# Shaping a minibinder against a Caenorhabditis C-type lectin domain

The target is a C-type lectin domain-containing protein from Caenorhabditis, possibly just one domain of it: MISQLILVSLLISLASSNSCLPPASHIDGSCFTFIDTPMSFWEANSYCEYHSNNAWSYLALVEGKDQSAWLAKISATRFTPHKLYWIGVYRPSVIDNFRTILNRYLTFQYFAHINPSMNYAVGRTSDGKWETRPEEERLPFVCSYKPSEQTTPSS

The starting binder has 79 residues: QMISPRHQRFLKRYLDREFPRIVARVGPSDAAALDRAFTALIRRSARRFSREFGISEAELMAAFRQEYYKFIYRNPELR

Co-folded model of the target and the binder:
């Protein structure tokens, strides 16, 4: 009886480490939320950090073509009539390499076009490929987190 | 290329001190004046600490804009 309660508690804990908290959608190993209120790039990232159901959300990390296609498909419906959305990719200046919003090297890049004077990445609702836009443009956006990288509360 | 954790902590403490000083000086009710004052501080500070730490001004501007929007989100009466 007591050992069965411990086992059930352990199974619940394991299951929750790989699931998304509502209203996030699970897409290919990550949890995504779609915010149709247009914001500038850094404003959007702060929204992700403070308005998600967890403290680890940020502008979306897009890690492959499958995620990109799913994000574009959902965004095309939810962001109408907008055709672009912020993702968590930028460069500090035109001479810098693009990096994730967490300031890590990109493991996946999907740029159709890079405007030489624009430093902030957007996905296209049509195909999920990327372009660059100026920071101050107000666009809808996608937030993400990885459920497998969530930490337990310390206190 | 990226700002070291030691410099990040120093710069965060610097802004945690300076942003409230701007609110006290300008007052909380004029959002446009506050935005101009925060922007001027951020640009001035990026130039200063670029010289002092050898960090690119662009890197500092990106970090400072991120901290600015965090500050505004924690203080919604200033928007």
């Amino acid at each position: 009886m007591i050992s069965q309660l411990i086992l059930v508690s352990l199974l619940i804990s394991l299951a929750s480490s790989n699931s998304c908290l509502p209203p996030a959608s699970h897409i290919d190993g990550s949890c995504f939320t779609f915010i149709d209120t247009p914001m500038s790039f850094w404003e959007a990232n702060s929204y992700c950090e403070y308005h998600s159901n967890n403290a680890w959300s940020y502008l979306a990390l897009v890690e492959g073509k499958d995620q990109s296609a799913w994000l574009a498909k959902i965004s095309a419906t939810r962001f109408t009539p907008h055709k672009l959305y912020w993702i968590g990719v930028y460069r500090p200046s035109v001479i810098d390499n693009f990096r994730t919003i967490l300031n890590r090297y990109l493991t996946f890049q999907y740029f159709a076009h890079i405007n030489p004077s624009m430093n902030y990445a957007v996905g296209r609702t049509s195909d999920g490929k990327w372009e660059t836009r100026p920071e101050e443009e107000r666009l809808p956006f996608v937030c993400s987190y990885k459920p497998s990288e969530q930490t337990t509360p310390s206190s | 290329q990226m700002i070291s954790p030691r410099h990040q902590r120093f710069l965060k403490r610097y802004l945690d001190r300076e942003f409230p000083r701007i609110v006290a000086r300008v007052g909380p009710s004029d959002a446009a004046a506050l935005d101009r004052a925060f922007t001027a501080l951020i640009r001035r500070s990026a130039r200063r600490f670029s010289r002092e730490f050898g960090i690119s001004e662009a890197e500092l501007m990106a970090a400072f804009r991120q901290e600015y929007y965090k500050f505004i989100y924690r203080n919604p009466e200033l928007r």

The target's site combines helical residues, including W42, E49 and Y50, with loop residues such as P92, R99 and E135. The binder meets it through helix 3 and an N-terminal loop. Every structure and every effect on binding described here is computed, not measured. Each variant is made from the parent sequence, meaning the best design so far, and is compared with it.

## Helix 3 and the target's helical face

Problem: How does Y69→L/Y73→R/R74→Y, all in helix 3, change the starting binder?

Solution: It is a poorer predicted binder. Originally, Y69 rests against target W42 and E43, Y73 against S46, Y47, Y50 and H51, and R74 only grazes Y50. The variant cannot be placed reliably. Losing two contacting rings is a plausible cause, though the replacements cannot be separated.

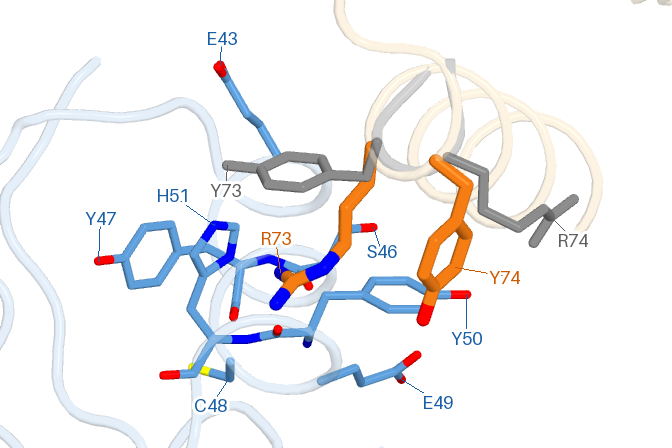
Y73→R/R74→Y overlaid on the parent's pose near target Y47, Y50 and H51, with old side chains gray, new ones orange and target residues blue. Only one of the repeated predictions is pictured each time, with dashes for its possible hydrogen bonds; some don't hold up in repeat predictions, and the text doesn't count them.

Problem: What follows from R65→K/Y73→F in the same helix?

Solution: This gives a better predicted binder and becomes the parent sequence. K65 preserves the arginine's contact with target W42 and its salt bridge to E135. F73 keeps the tyrosine's neighbors and adds target E43. Shedding the hydroxyl may let the ring settle more snugly, but either replacement could be responsible.

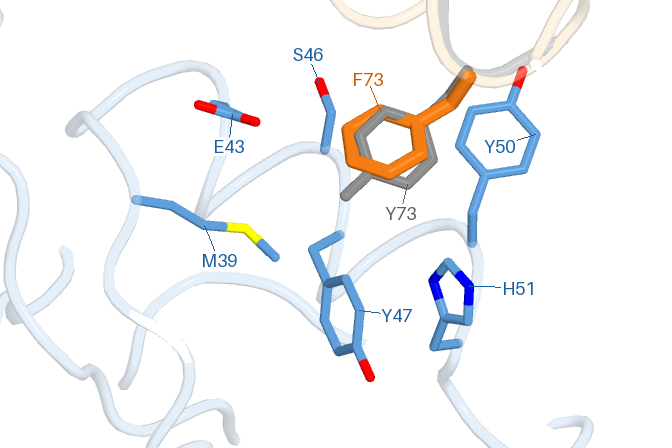
Y73→F among target E43, S46, Y47, Y50 and H51.

Problem: What does R74→W do by itself?

Solution: The result is a far poorer predicted binder. R74 lies against target Y50 in the parent sequence, whereas the tryptophan variant has no dependable placement. A rigid double ring may fit badly where a flexible, charged chain sat.

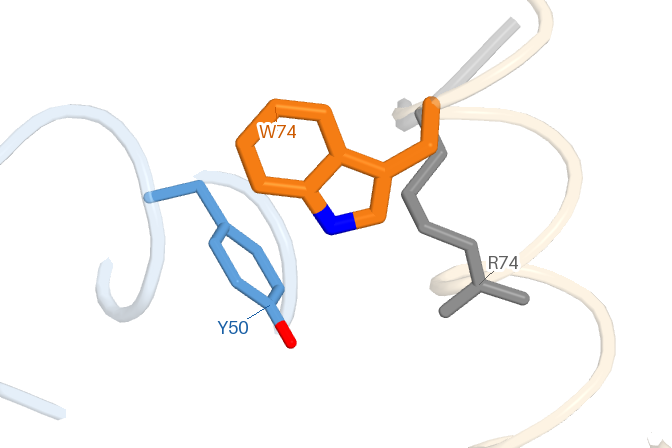
R74→W beside target Y50.

Problem: How does A62→T/Q66→R, midway along helix 3, fare?

Solution: It too is a far poorer predicted binder. A62 had been skimming target W42 and Y90, with Q66 touching W42, and the binding arrangement is now uncertain. Branched threonine could crowd the interface or weaken the helix, but this pair does not reveal which replacement is at fault.

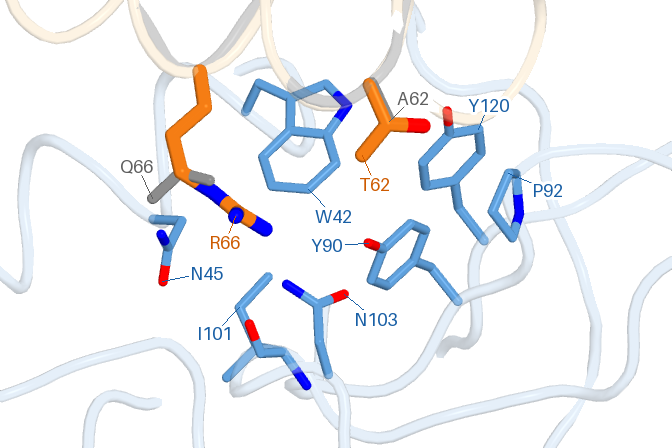
A62→T/Q66→R overlaid on the parent's pose near target W42, Y90 and I101.

Problem: What happens with F73→R alone?

Solution: A far poorer predicted binder results, with no reliable pose. F73 had nestled among target E43, S46, Y47, Y50 and H51. Despite the nearby glutamate, this largely aromatic patch seems to suit a ring better than a positive charge.

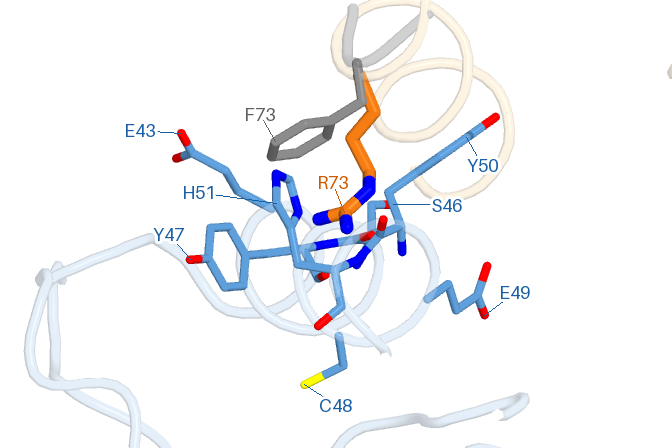
F73→R overlaid on the parent's pose beside target E43, Y47, Y50 and H51.

Problem: And with the nonpolar replacement F73→M?

Solution: This is also a far poorer predicted binder. No trustworthy arrangement takes the place of the ring's contacts. Methionine is hydrophobic but lacks the flat face shared by tyrosine and phenylalanine, suggesting that shape matters here.

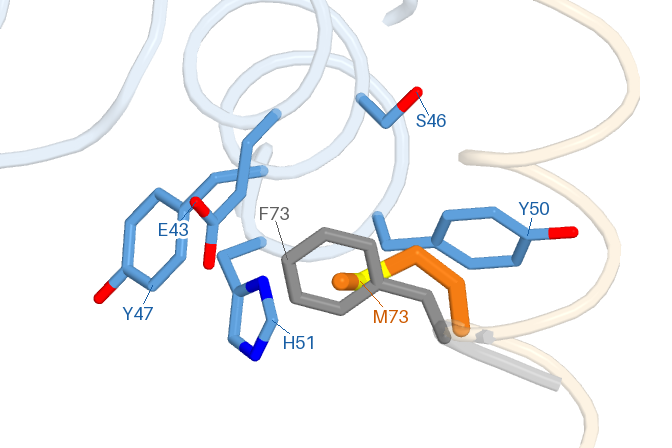
F73→M overlaid on the parent's pose near target Y47, Y50 and H51.

## The N-terminal loop and positions 58 and 69

Problem: How does M2→F, in the binder's N-terminal loop, compare?

Solution: It makes a better predicted binder and is carried forward. M2 touches target R99, N103 and R104, and F2 keeps these while reaching Y105. The broad ring probably covers this loop more fully, and aromatic faces generally pair well with arginine and tyrosine.

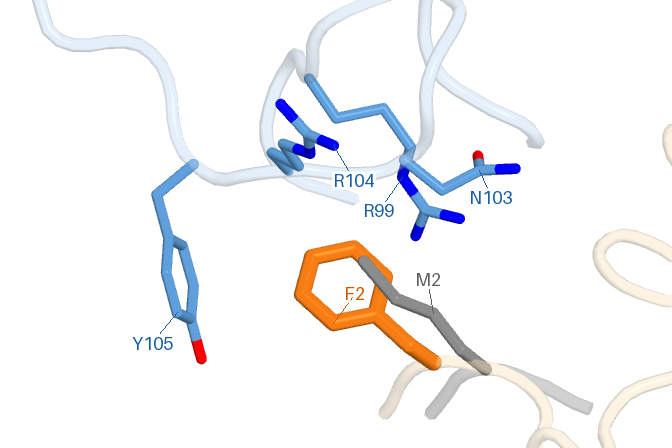
M2→F against target R99, N103, R104 and Y105.

Problem: What is the effect of A58→F in helix 3?

Solution: The variant is a far poorer predicted binder. A58 sits against target P92, and with phenylalanine there the complex cannot be modelled confidently. Where a methyl group already reaches the target, there is probably little room for a ring.

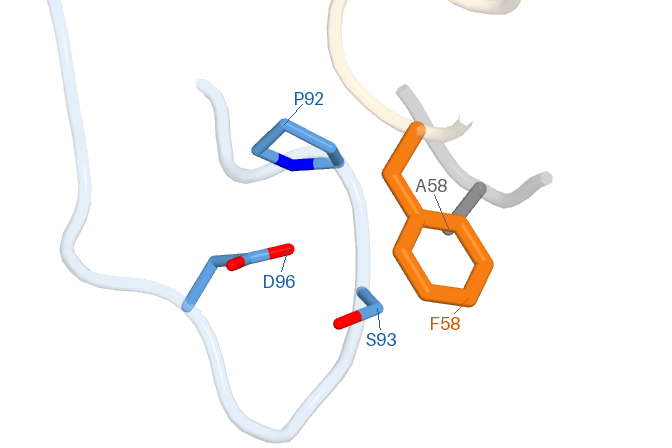
A58→F near target P92, S93 and D96.

Problem: Where does F2→L/Y69→F leave the design?

Solution: It leaves a poorer predicted binder. L2 holds on to target R99 and N103 but gives up R104 and Y105, while F69 touches W42 and E43 as tyrosine did. The reduced loop coverage is the visible difference, although the missing hydroxyl at 69 may also matter.

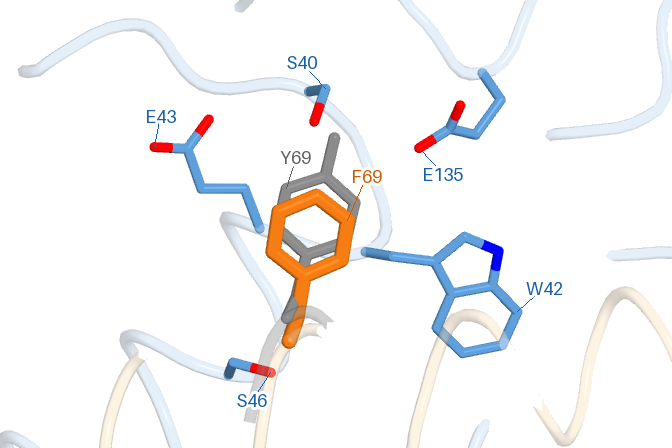
Y69→F beside target W42 and E43.

Problem: What comes of two valines, A58→V/Y69→V?

Solution: They yield a far poorer predicted binder whose position is unresolved. Valine adds bulk where A58 met target P92 and removes the ring that lay on W42 and E43. It also favors helices less than alanine does. Any of these effects could contribute.

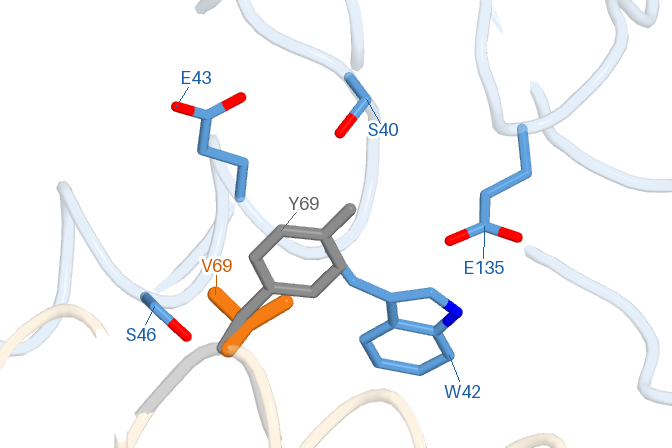
Y69→V overlaid on the parent's pose near target W42 and E43.

## The middle of helix 3, around target W42 and E49

Problem: What does K70→R, an exchange of positive residues, do?

Solution: It produces a far better predicted binder, the new parent sequence. K70 forms a salt bridge with target E49 and touches Y50. R70 keeps the bridge and gains a backbone hydrogen bond with target S46. Arginine's longer reach and extra hydrogen-bond donors may let it engage both partners at once.

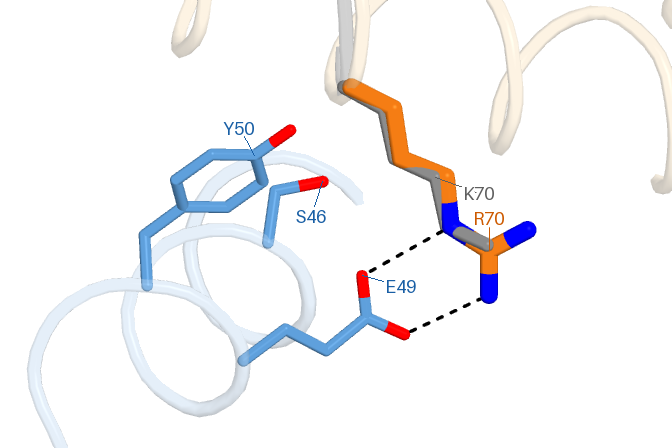
K70→R with target S46, E49 and Y50.

Problem: How does Q66→V perform one helical turn away?

Solution: It is a far poorer predicted binder. Valine still touches target W42, as glutamine did, but the hydrogen bond between R70 and target S46 disappears. A short, branched residue may shift the helix enough to disturb its neighbor's contact.

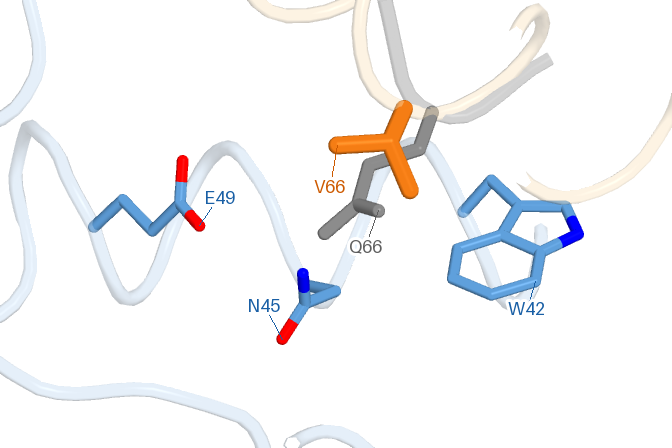
Q66→V near target W42, N45 and E49.

Problem: What about R70→N?

Solution: Asparagine makes a far poorer predicted binder, with no credible docking arrangement. R70 had linked to target S46 and E49. Asparagine can form hydrogen bonds, but it probably lacks the reach, and it has no charge for the salt bridge that both lysine and arginine make.

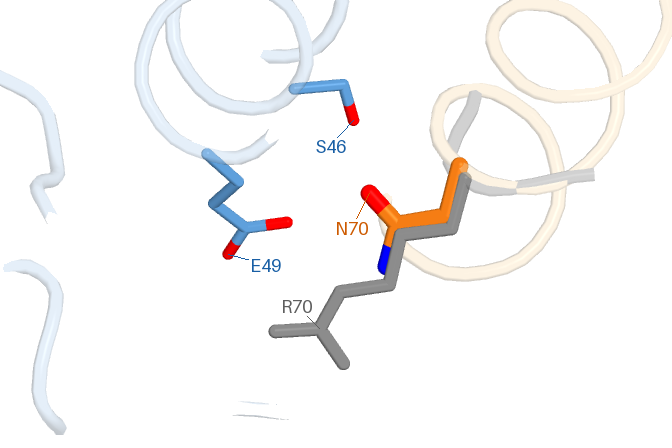
R70→N overlaid on the parent's pose near target S46 and E49.

Problem: How does Q66→F/Y69→N turn out?

Solution: This pair gives a far poorer predicted binder that cannot be positioned with confidence. Both original residues touched target W42, and Y69 also met E43. A ring at 66 evidently does not compensate for removing one at 69, though their separate effects are unknown.

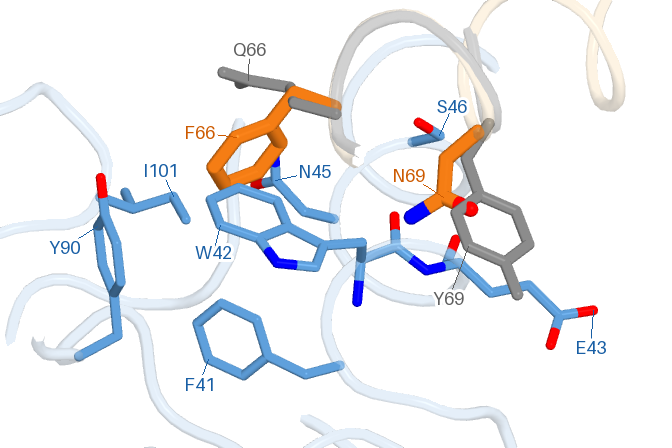
Q66→F/Y69→N overlaid on the parent's pose around target W42, E43 and N45.

Problem: What results from A62→E/K65→Y/R74→N?

Solution: The outcome is a far poorer predicted binder, again without a dependable pose. Tyrosine cannot reproduce K65's salt bridge to target E135, and glutamate brings bulk and charge where A62 brushed W42, Y90 and P92. R74 has no persistent contact in this parent sequence, so the other two are likelier, though unproven, causes.

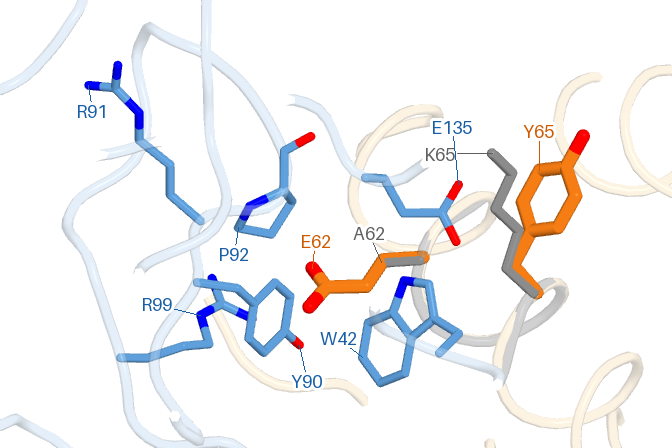
A62→E/K65→Y overlaid on the parent's pose near target W42, Y90, P92 and E135.

## Around the target loop from R99 to Y105

Problem: What does F2→A do in the binder's loop?

Solution: It makes a far poorer predicted binder. F2 covers target R99, N103 and Y105, whereas alanine keeps no lasting contact. A58 picks up target S93, but that does not offset the loss. Position 2 appears to need enough surface to span this loop.

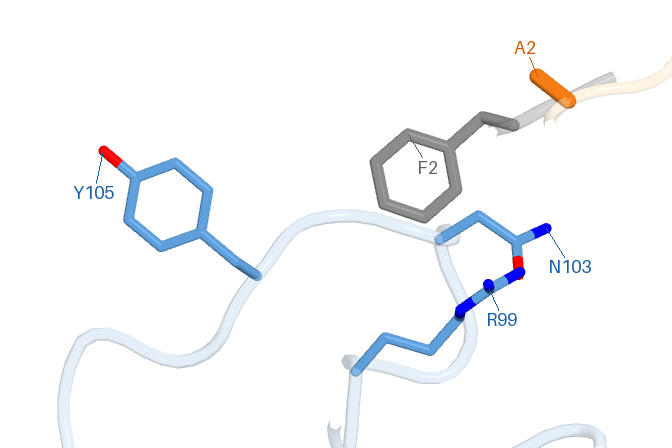
F2→A near target R99, N103 and Y105.

Problem: How does Q8→N/Q66→R/Y68→K, spread over helices 1 and 3, compare?

Solution: It is a better predicted binder and is kept. Positions 8 and 68 make no sustained target contact before or after. R66 retains glutamine's contact with target W42, adds a salt bridge to E49, and both touches I101 and hydrogen-bonds to its backbone. These contacts make R66 the likeliest contributor, though it is not tested alone. Its earlier failure alongside T62 may reflect that threonine or the different parent sequence.

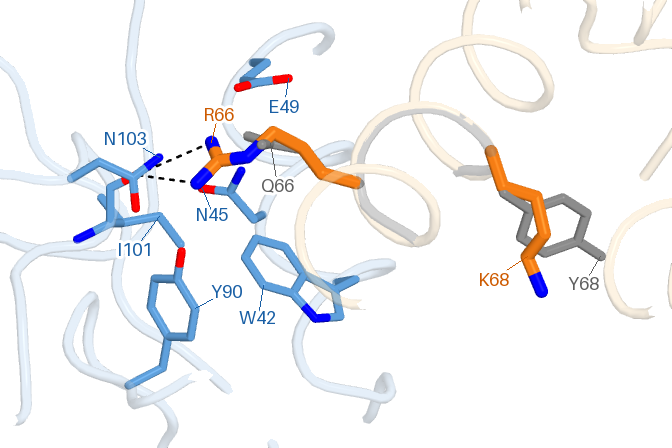
Q66→R/Y68→K with target W42, N45, E49 and I101.

## What the site asks of a binder

The best design is this last variant, a far better predicted binder than the start, with a confidently modelled interface. It carries M2→F/Q8→N/R65→K/Q66→R/Y68→K/K70→R/Y73→F.

Final sequence: QFISPRHNRFLKRYLDREFPRIVARVGPSDAAALDRAFTALIRRSARRFSREFGISEAELMAAFKREKYRFIFRNPELR

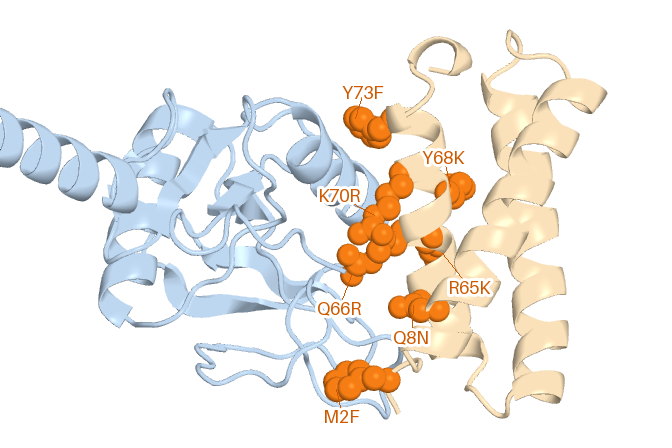
The final complex, with the target pale blue, the binder pale orange and the side chains that differ from the start as orange spheres.

The predictions favor aromatic rings at three binder positions. F2 spans target R99, N103 and Y105, and F73 sits among Y47, Y50 and H51. Y69 lies on W42 and E43, although its importance is inferred only from combined replacements.

They also favor long, positive side chains along helix 3. R70 engages target E49 and S46, with the clearest evidence from a single replacement. R66 reaches E49 and I101, and K65 pairs with E135. Binder E59, never varied, supplies the opposite charge to target R99, though it also lies close to the negative D96.

The predictions argue for keeping alanine at 58, and more tentatively at 62. They disfavor alanine at 2, a bulky ring at 58, valine at 66, asparagine at 70, non-aromatic residues at 73 and tryptophan in place of R74.